Nanobody design against an archaeal RNA-binding protein: variant notes

The target is an RNA-binding protein from a Thermoplasmata archaeon; the sequence may be one domain of it. The binder is a nanobody (VHH).

Target sequence: MATGPAHVLEQALHQRVSLVLKDGRTISGELLGMDEHLNLVLDHSEETTAERTRRLGRLIVRGSSITSLFAPGGMPAKAP
Starting nanobody sequence: EVQLQASGGGLVQPGGSLRLSCAASGITVSYAQMSWYRQAPGKQREVVATILRSGSTKYQDSVEGRFTISRDMAKNTVYLQMNSLKPEDTAVYFCNALGMGGSIAEYWGQGTQVTVSS

Predicted starting complex, target first:
């Protein structure tokens, strides 16, 4: 089985993931969609800093802005 | 205007097969992430199968090995082949398109009823 970054994300589709961006921000959210360039659509997303957590809703994260990603847990998808 | 038209539902005995079709207009199916969702009475809508723009597929654990999502570029149509159907597969099935171009655009089709009963 191929285990590149795109395949790891495919396994996390419809699950909650956490991203560390190149500017140091941490964003978490449900992985609603992805493309072959690792551009991601997150839903119910939150930005976390040392000072607070902000709710950001639905957003696109460009693959080029991601430093790390974490995909905890299995897959039961919750429908919107 | 984007339209997704789901069809192919029906009544079938356990162990039977059905193929659902989702004919798209206003969007090219290979340019979007396409999914099938289902909703049983009294339950939340859940994703069943997704085909990514790349063609890679992902399935809910309960249907993997029994259901296959595919697309036909010539007909601009997405299919869900459902084999070895079980009573718990009874639900209204919905086609979904997620556009990821310059902005996010999500589209839903009308549902098609699948009923599996002995």
């Amino acid at each position: 089985m191929a285990t590149g970054p795109a395949h790891v994300l495919e396994q996390a589709l419809h699950q909650r993931v956490s991203l560390v961006l190149k500017d140091g921000r941490t964003i978490s959210g449900e992985l609603l969609g992805m493309d072959e360039h690792l551009n991601l659509v997150l839903d119910h997303s939150e930005e976390t800093t040392a000072e607070r957590t902000r709710r950001l809703g639905r957003l696109i994260v460009r693959g080029s802005s991601i430093t790390s990603l974490f995909a905890p847990g299995g897959m039961p998808a919750k429908a919107p | 205007e984007v339209q997704l038209q789901a069809s192919g539902g029906g009544l079938v005995q356990p162990g039977g097969s059905l193929r659902l079709s989702c004919a798209a207009s206003g969007i090219t199916v290979s340019y979007a992430q396409m999914s099938w969702y289902r909703q049983a009475p009294g339950k939340q809508r859940e994703v069943v199968a997704t085909i990514l723009r790349s063609g890679s597929t992902k399935y809910q654990d309960s249907v993997e090995g029994r259901f296959t999502i595919s697309r036909d570029m010539a007909k601009n149509t997405v299919y869900l082949q459902m084999n070895s159907l079980k009573p718990e597969d009874t639900a209204v099935y919905f086609c979904n398109a997620l556009g990821m171009g310059g902005s996010i655009a999500e589209y839903w089709g009308q549902g098609t009823q699948v009923t599996v009963s002995s």

Numbering runs sequentially along each chain as shown, so the nanobody numbers follow no antibody scheme. Every structure and every binding outcome here is a prediction drawn from a modelled interface, not a measurement.

The site on the target mixes two characters. One part is polar and largely acidic: Glu10 and Gln11 on a helix, Asp35 on a strand, Glu36 in a loop. The other is mostly nonpolar: Leu32, Met34, Leu40, Val41, Leu59 and Ile60 on strands, with the basic Arg58 beside them in a loop. Leu13 and His14 lie between helix and strands. In the starting model, the binder's CDR2 covers the acidic side and Leu13, while its CDR3 lies on the nonpolar patch, with Glu106 paired to target Arg58. In CDR1, Gln33 hydrogen-bonds to the backbone of target Leu32 and Met34.

Each variant below is compared with the template, meaning the best design so far. Swaps are carried forward only when the variant replaces it.

1. This variant combines T50W and Y59I, both in CDR2. Thr50 packs against target Leu13 and hydrogen-bonds to His14; Tyr59 has no steady target contact. Following T50W and Y59I, the binder is predicted to bind the target more weakly, and the template stays. Trp50 packs on Leu13 and His14 but loses the hydrogen bond, and binder Lys58 lets go of Gln11 and Leu13. Probably the bulky indole does not repay those lost contacts.

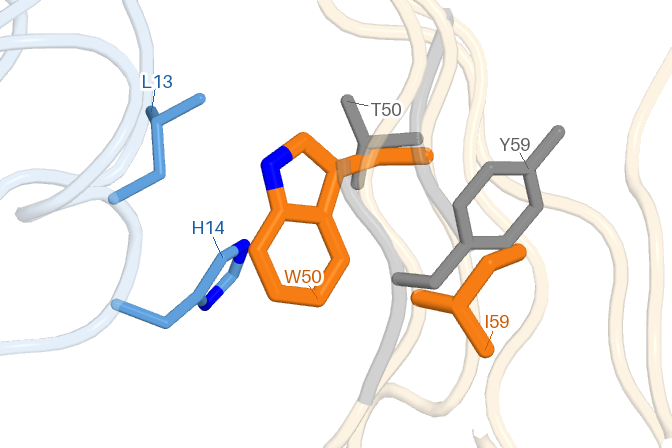
Close-up of T50W and Y59I, with the old side chains in gray, the new ones in orange, and target residues Leu13 and His14 in blue. The close-ups each come from a single predicted structure, whose polar contacts are dashed; a bond that most other predictions lack is treated as absent in the text.

2. The next swaps are G99R and A105S, both in CDR3. Neither Gly99 nor Ala105 has a steady target contact. Variant G99R, A105S, modelled against the target: a predicted gain in affinity. It becomes the template, so Arg99 and Ser105 carry forward. Neither new side chain makes a steady contact either, so the contacts do not explain the gain.

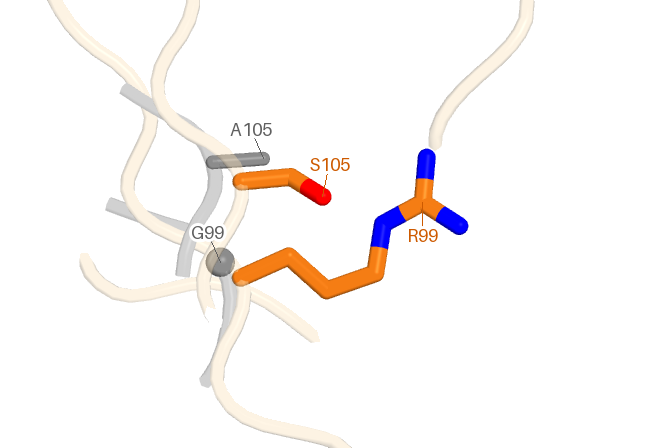
Close-up of G99R and A105S, where no target residue is near enough to be drawn.

3. Four swaps come together: R53K and T57Q in CDR2, L98I and I104E in CDR3. Arg53 forms a salt bridge with target Glu36, Thr57 touches nothing steadily, Leu98 packs on Leu32 and Val41, and Ile104 packs on Val41, Arg58, Leu59 and Ile60. Against the running best, this variant is predicted to lose heavily on affinity; the template stays. Lys53 keeps the salt bridge and Gln57 adds nothing. Ile98 keeps only Leu32, and Glu104 loses every steady contact. A charged side chain probably suits that nonpolar patch poorly, though the swaps cannot be separated.

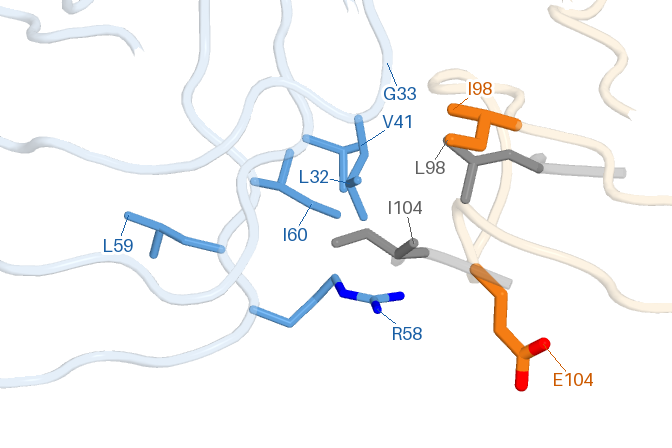
Close-up of L98I and I104E, with target residues Leu32, Gly33, Val41, Arg58, Leu59 and Ile60.

4. M100G and G101S are neighbours in CDR3. Met100 packs on target Gly33, Met34, Asn39, Leu40 and Val41, while Gly101 only grazes Ile60. M100G with G101S, and its consequence for complex formation with the target: a predicted loss. The template stays. Gly100 retains only a light touch on Asp35, Ser101 has no steady contact, and the binder shifts on the target. With no side chain at position 100, the nonpolar patch probably loses much of its cover.

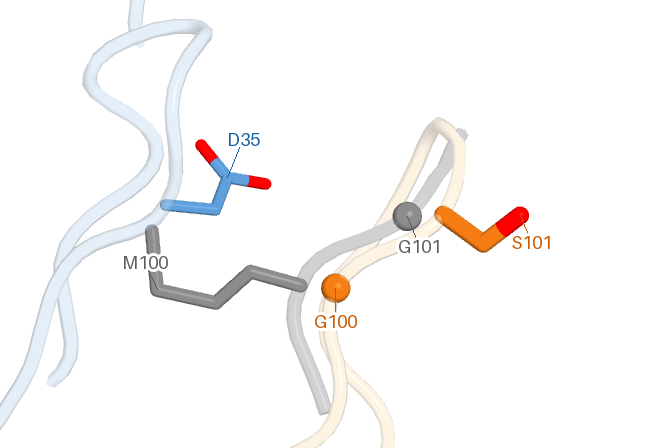
Close-up of M100G and G101S beside target residue Asp35, with the old binder laid onto the new pose.

5. Q33F falls in CDR1 and S103G in CDR3. Gln33 hydrogen-bonds to the backbone of target Leu32 and Met34; Ser103 has no steady contact. The Q33F, S103G variant is predicted to bind the target worse, so the template stays. Phe33 does pack on Gly33 and Met34, but the pose shifts and binder Arg53 loses its salt bridge with Glu36. The cost may therefore lie in contacts lost elsewhere rather than in the aromatic ring itself.

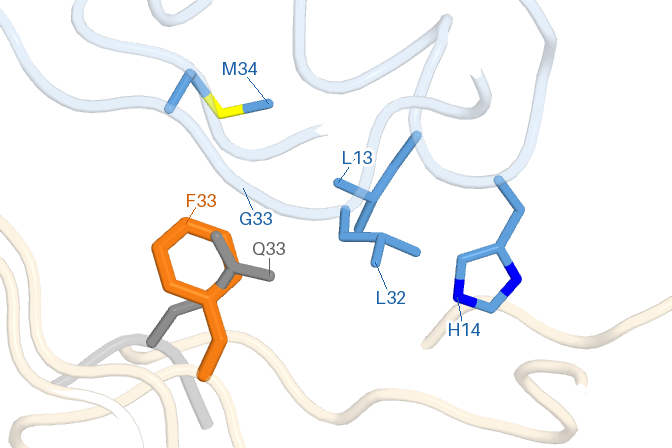
Close-up of Q33F, with target residues Leu13, His14, Leu32, Gly33 and Met34.

6. Y31S is in CDR1 and R53T in CDR2. Tyr31 has no steady target contact; Arg53 holds the salt bridge with Glu36. The Y31S, R53T variant, modelled in complex with the target, is seemingly no different as a binder, and the template keeps Tyr31 and Arg53. Ser31 is as idle as Tyr31, and Thr53 only brushes Asp35 and Glu36. The salt bridge from position 53 may be worth little overall, unless Y31S masks its loss.

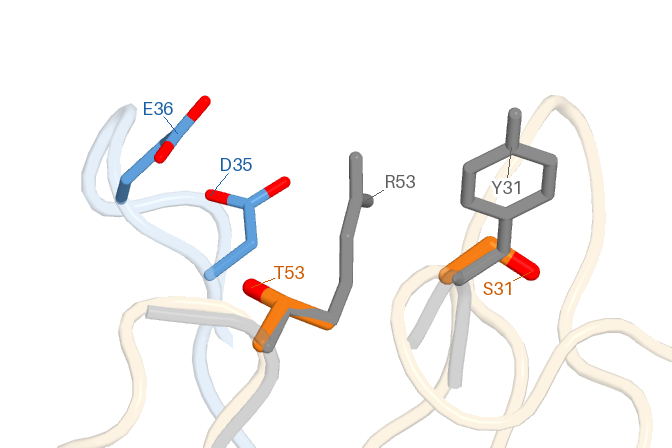
Close-up of R53T and Y31S, with target residues Asp35 and Glu36.

7. This variant joins S35D in CDR1, K58H in CDR2, and M100F and E106G in CDR3. Ser35 lightly touches target His14, Lys58 packs on Gln11 and Leu13, Met100 covers the nonpolar patch, and Glu106 forms a salt bridge with Arg58. Following these four swaps, the binder is predicted to bind more weakly; the template stays. Asp35 still only brushes His14. His58 hydrogen-bonds to Glu10 but leaves Gln11, and Phe100 gives up Leu40 while reaching Asp35. Gly106 cannot pair with Arg58, a likely contributor to the loss.

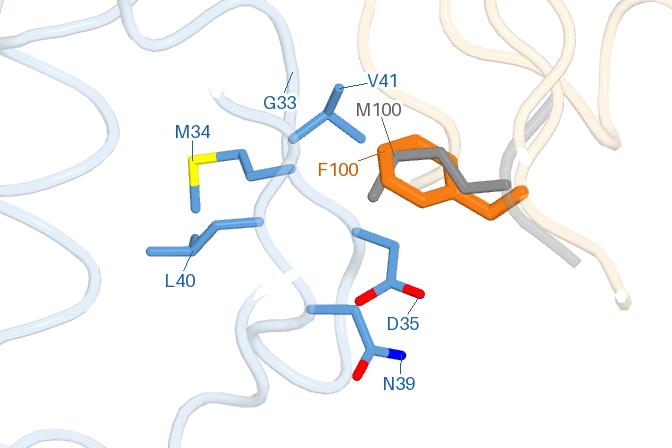
Close-up of M100F, with target residues Gly33, Met34, Asp35, Asn39, Leu40 and Val41.

8. G101I and I104Y both fall in CDR3. Gly101 grazes target Ile60, and Ile104 packs on Val41, Arg58, Leu59 and Ile60. Variant G101I, I104Y, modelled against the target: a predicted loss in affinity. The template stays. Tyr104 gains a hydrogen bond to Arg58 but drops Leu59, Ile101 has no steady contact, and binder Leu98 comes off Leu32. The added polar contact probably does not offset the poorer nonpolar packing.

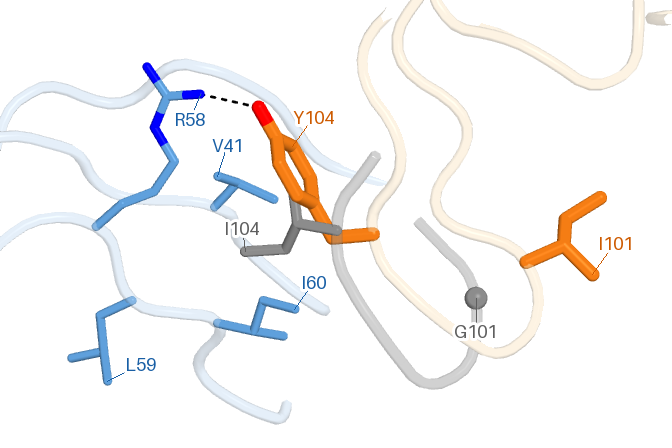
Close-up of I104Y and G101I, with target residues Val41, Arg58, Leu59 and Ile60.

9. The swaps are Q33Y in CDR1, T50M and K58L in CDR2, and E106Q in CDR3. All four old residues work at the interface: Gln33 on the backbone of target Leu32 and Met34, Thr50 on Leu13 and His14, Lys58 on Gln11 and Leu13, Glu106 on Arg58. Against the running best, this variant is predicted to lose by a wide margin, and the template stays. The model settles on no trustworthy arrangement, so new contacts cannot be read. Losing two charged side chains at once may contribute.

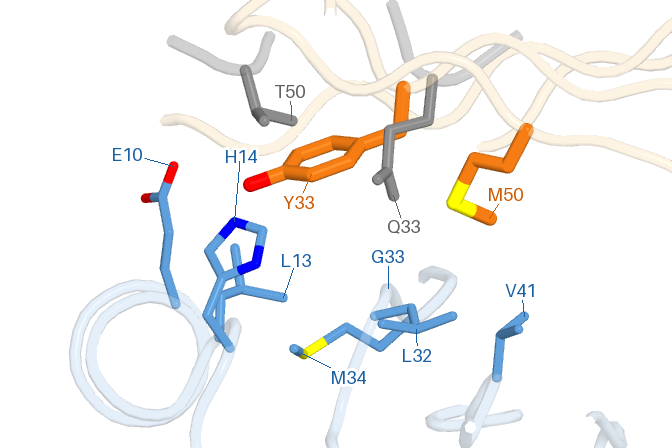
Close-up of Q33Y and T50M, with target residues Glu10, Leu13, His14, Leu32, Gly33, Met34 and Val41.

10. R53T and S54Y are adjacent in CDR2. Arg53 has its salt bridge with target Glu36; Ser54 has no steady contact. R53T with S54Y, and its consequence for complex formation: a predicted gain. Thr53 and Tyr54 join the template. Thr53 hydrogen-bonds to Glu36, while Tyr54 hydrogen-bonds to Glu10 and packs on Glu10, Asp35 and Glu36. Since R53T made no visible difference alongside Y31S, Tyr54 is the likelier source of the gain, offering both a ring and a polar group to this acidic edge.

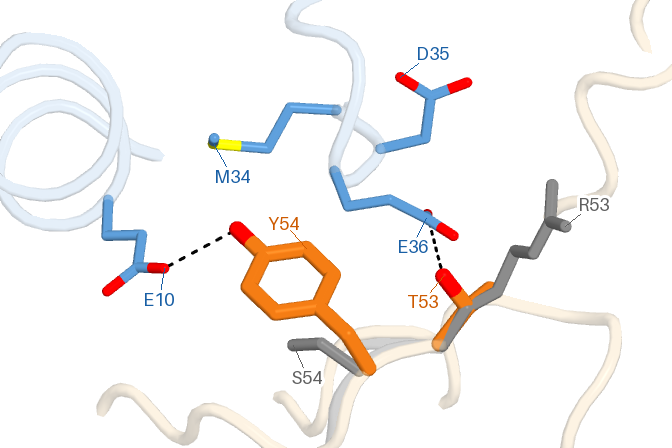
Close-up of S54Y and R53T, with target residues Glu10, Met34, Asp35 and Glu36.

11. Y54L and K58R are both in CDR2. Tyr54 contacts target Glu10, Asp35 and Glu36; Lys58 packs on Glu10, Gln11 and Leu13 and hydrogen-bonds to the Leu13 backbone. The Y54L, K58R variant is predicted to bind the target much worse, so the template stays. Leu54 keeps only Glu36. Arg58 packs on the same three residues, but its hydrogen bond moves to the Glu10 backbone. A nonpolar side chain at 54 cannot replace the tyrosine's hydrogen bond, which probably matters here.

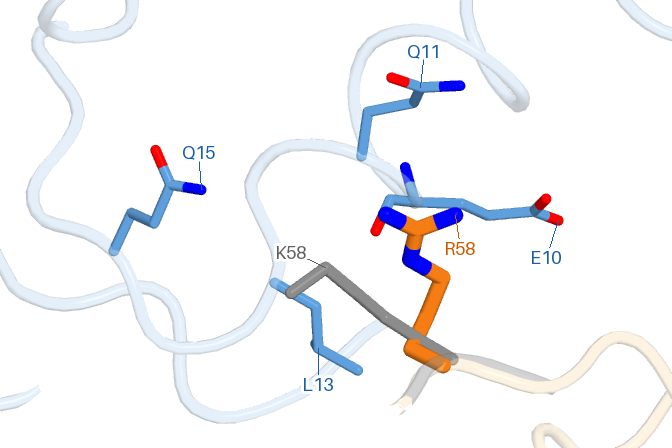
Close-up of K58R, with target residues Glu10, Gln11, Leu13 and Gln15.

12. Y54K is in CDR2 and M100N in CDR3. Tyr54 covers the acidic edge, and Met100 packs on target Gly33, Met34, Asn39, Leu40 and Val41. The Y54K, M100N variant, modelled in complex with the target, is seemingly a far weaker binder; the template stays. Lys54 forms a salt bridge with Glu10, and Asn100 packs on Asp35 and hydrogen-bonds to Glu36, but the pose shifts and the old contacts of Met100 are gone. A polar side chain at 100 is probably a poor match for the nonpolar patch.

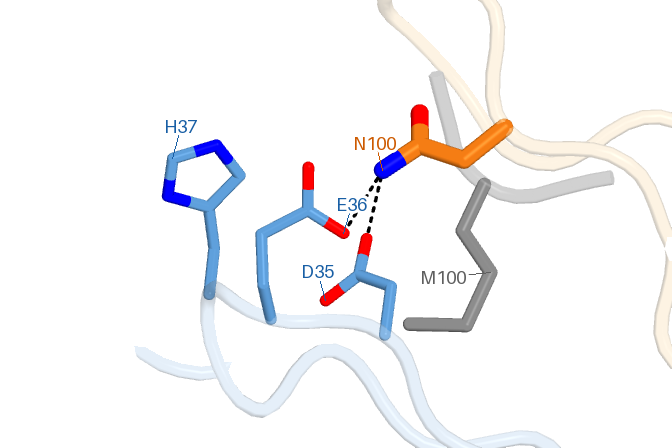
Close-up of M100N near target residues Asp35, Glu36 and His37, with the old binder laid onto the new pose.

13. Four swaps arrive together: Q33F in CDR1, S56T in CDR2, R99L and G102D in CDR3. Gln33 hydrogen-bonds to the backbone of target Leu32 and Met34, Ser56 hydrogen-bonds to Glu10, and Arg99 and Gly102 have no steady contact. Following these swaps, the binder is predicted to bind more strongly, and all four enter the template. Phe33 packs on Gly33 and Met34, Thr56 packs on Glu10, Leu99 stays idle, and Asp102 grazes Ile60. Phe33 may help by adding nonpolar contact, but it appeared in a weaker variant with S103G, so the credit stays shared.

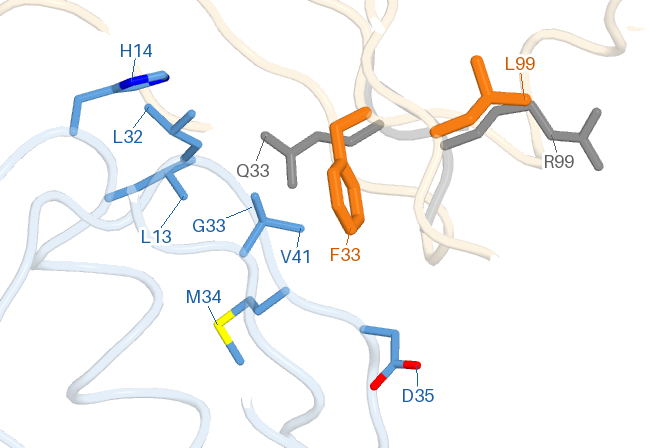
Close-up of Q33F and R99L, with target residues Leu13, His14, Leu32, Gly33, Met34, Asp35 and Val41.

14. F33L is in CDR1 and T56K in CDR2. Phe33 packs on target Gly33 and Met34, and Thr56 on Glu10. Variant F33L, T56K, modelled against the target: a large predicted loss in affinity. The template stays. Leu33 keeps Gly33 but not Met34, while Lys56 still packs on Glu10. Binder Met100 also trades Asp35 and Ile60 for Met34 and Leu40. The smaller, non-aromatic leucine probably fills its place less well.

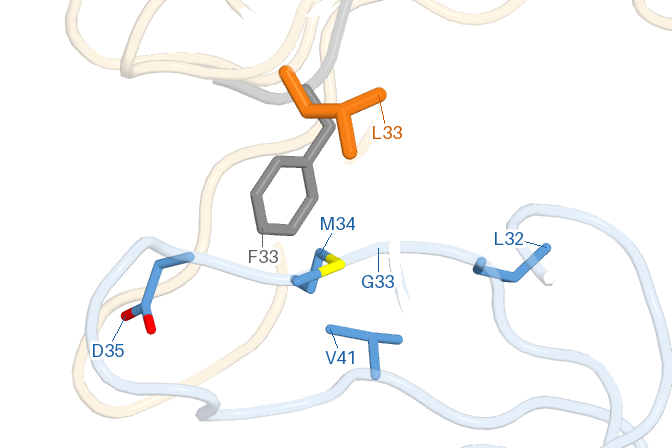
Close-up of F33L, with target residues Leu32, Gly33, Met34, Asp35 and Val41.

15. T53D is in CDR2 and I104P in CDR3. Thr53 lightly touches target Met34 and Asp35; Ile104 packs on Val41, Arg58, Leu59 and Ile60. Against the running best, the T53D, I104P variant is predicted to lose badly on affinity, and the template stays. Asp53 has no steady contact, Pro104 keeps only Ile60, and the pose shifts, pulling binder Tyr54 off Asp35 and Glu36. A negative charge near those two acids is probably unwelcome.

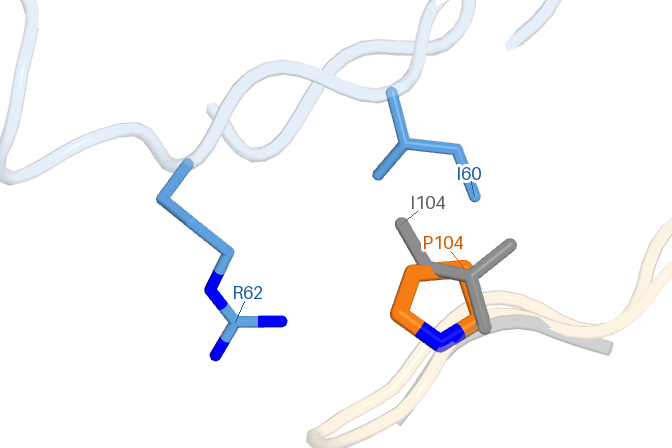
Close-up of I104P near target residues Ile60 and Arg62, with the old binder laid onto the new pose.

16. The swaps are S35H in CDR1, L52A and K58Y in CDR2, and S103K in CDR3. Ser35 brushes target His14, Leu52 packs on Leu13, Lys58 packs on Gln11 and Leu13, and Ser103 brushes Ile60. These four swaps, and their consequence for complex formation: a large predicted loss. The template stays. His35 reaches Leu32 and Tyr58 reaches Glu10, Leu13 and His14, but Ala52 touches nothing steadily, Lys103 only brushes Arg62, and the pose shifts. Shortening Leu52 probably gives up useful nonpolar contact.

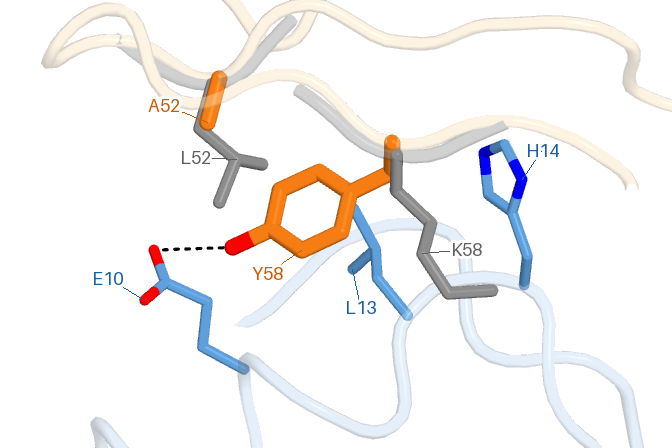
Close-up of K58Y and L52A near target residues Glu10, Leu13 and His14, with the old binder laid onto the new pose.

The best design overall is therefore the variant from paragraph 13. It is predicted to bind far more strongly than the starting nanobody and differs from it by Q33F, R53T, S54Y, S56T, G99L, G102D and A105S.

Final nanobody sequence: EVQLQASGGGLVQPGGSLRLSCAASGITVSYAFMSWYRQAPGKQREVVATILTYGTTKYQDSVEGRFTISRDMAKNTVYLQMNSLKPEDTAVYFCNALLMGDSISEYWGQGTQVTVSS

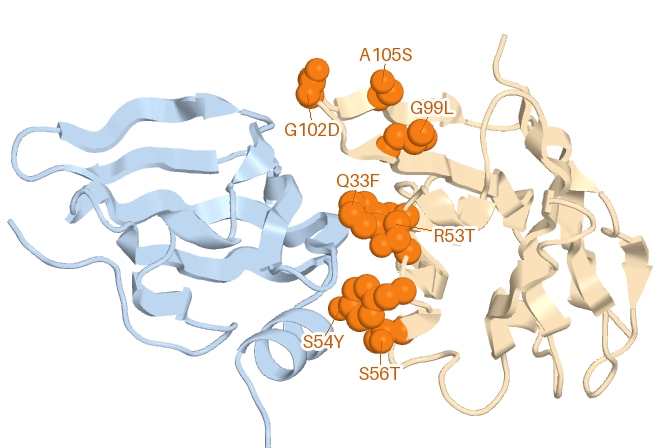
The whole final complex, with the target in pale blue, the binder in pale orange, and the side chains that differ from the start as orange spheres.

What this target wants from a binder

The predictions favor a binder that treats the two parts of the site differently. Against the acidic edge, Tyr54 is the clearest asset: leucine and lysine there both sit in much weaker variants. Position 53 is more forgiving, since arginine and threonine look similar, but aspartate is best avoided. Position 56 suits a small polar residue, serine or threonine.

Around target Leu13 and His14, the predictions favor keeping Thr50, Leu52 and Lys58. Tryptophan and methionine at 50, alanine at 52, and histidine, leucine, arginine and tyrosine at 58 appear only in weaker variants, always alongside other swaps.

On the nonpolar patch, Met100 and Ile104 look central. Glycine, phenylalanine and asparagine at 100 all accompany losses, as do glutamate, tyrosine and proline at 104. Leu98 supports them. Glu106 is worth keeping for its salt bridge with Arg58.

Position 33 stays less certain: phenylalanine serves the best design but also appears in a weaker one, while tyrosine and leucine appear only in losses. Positions 99, 102 and 105 changed along the way to the best design, yet their contacts offer no clear lesson.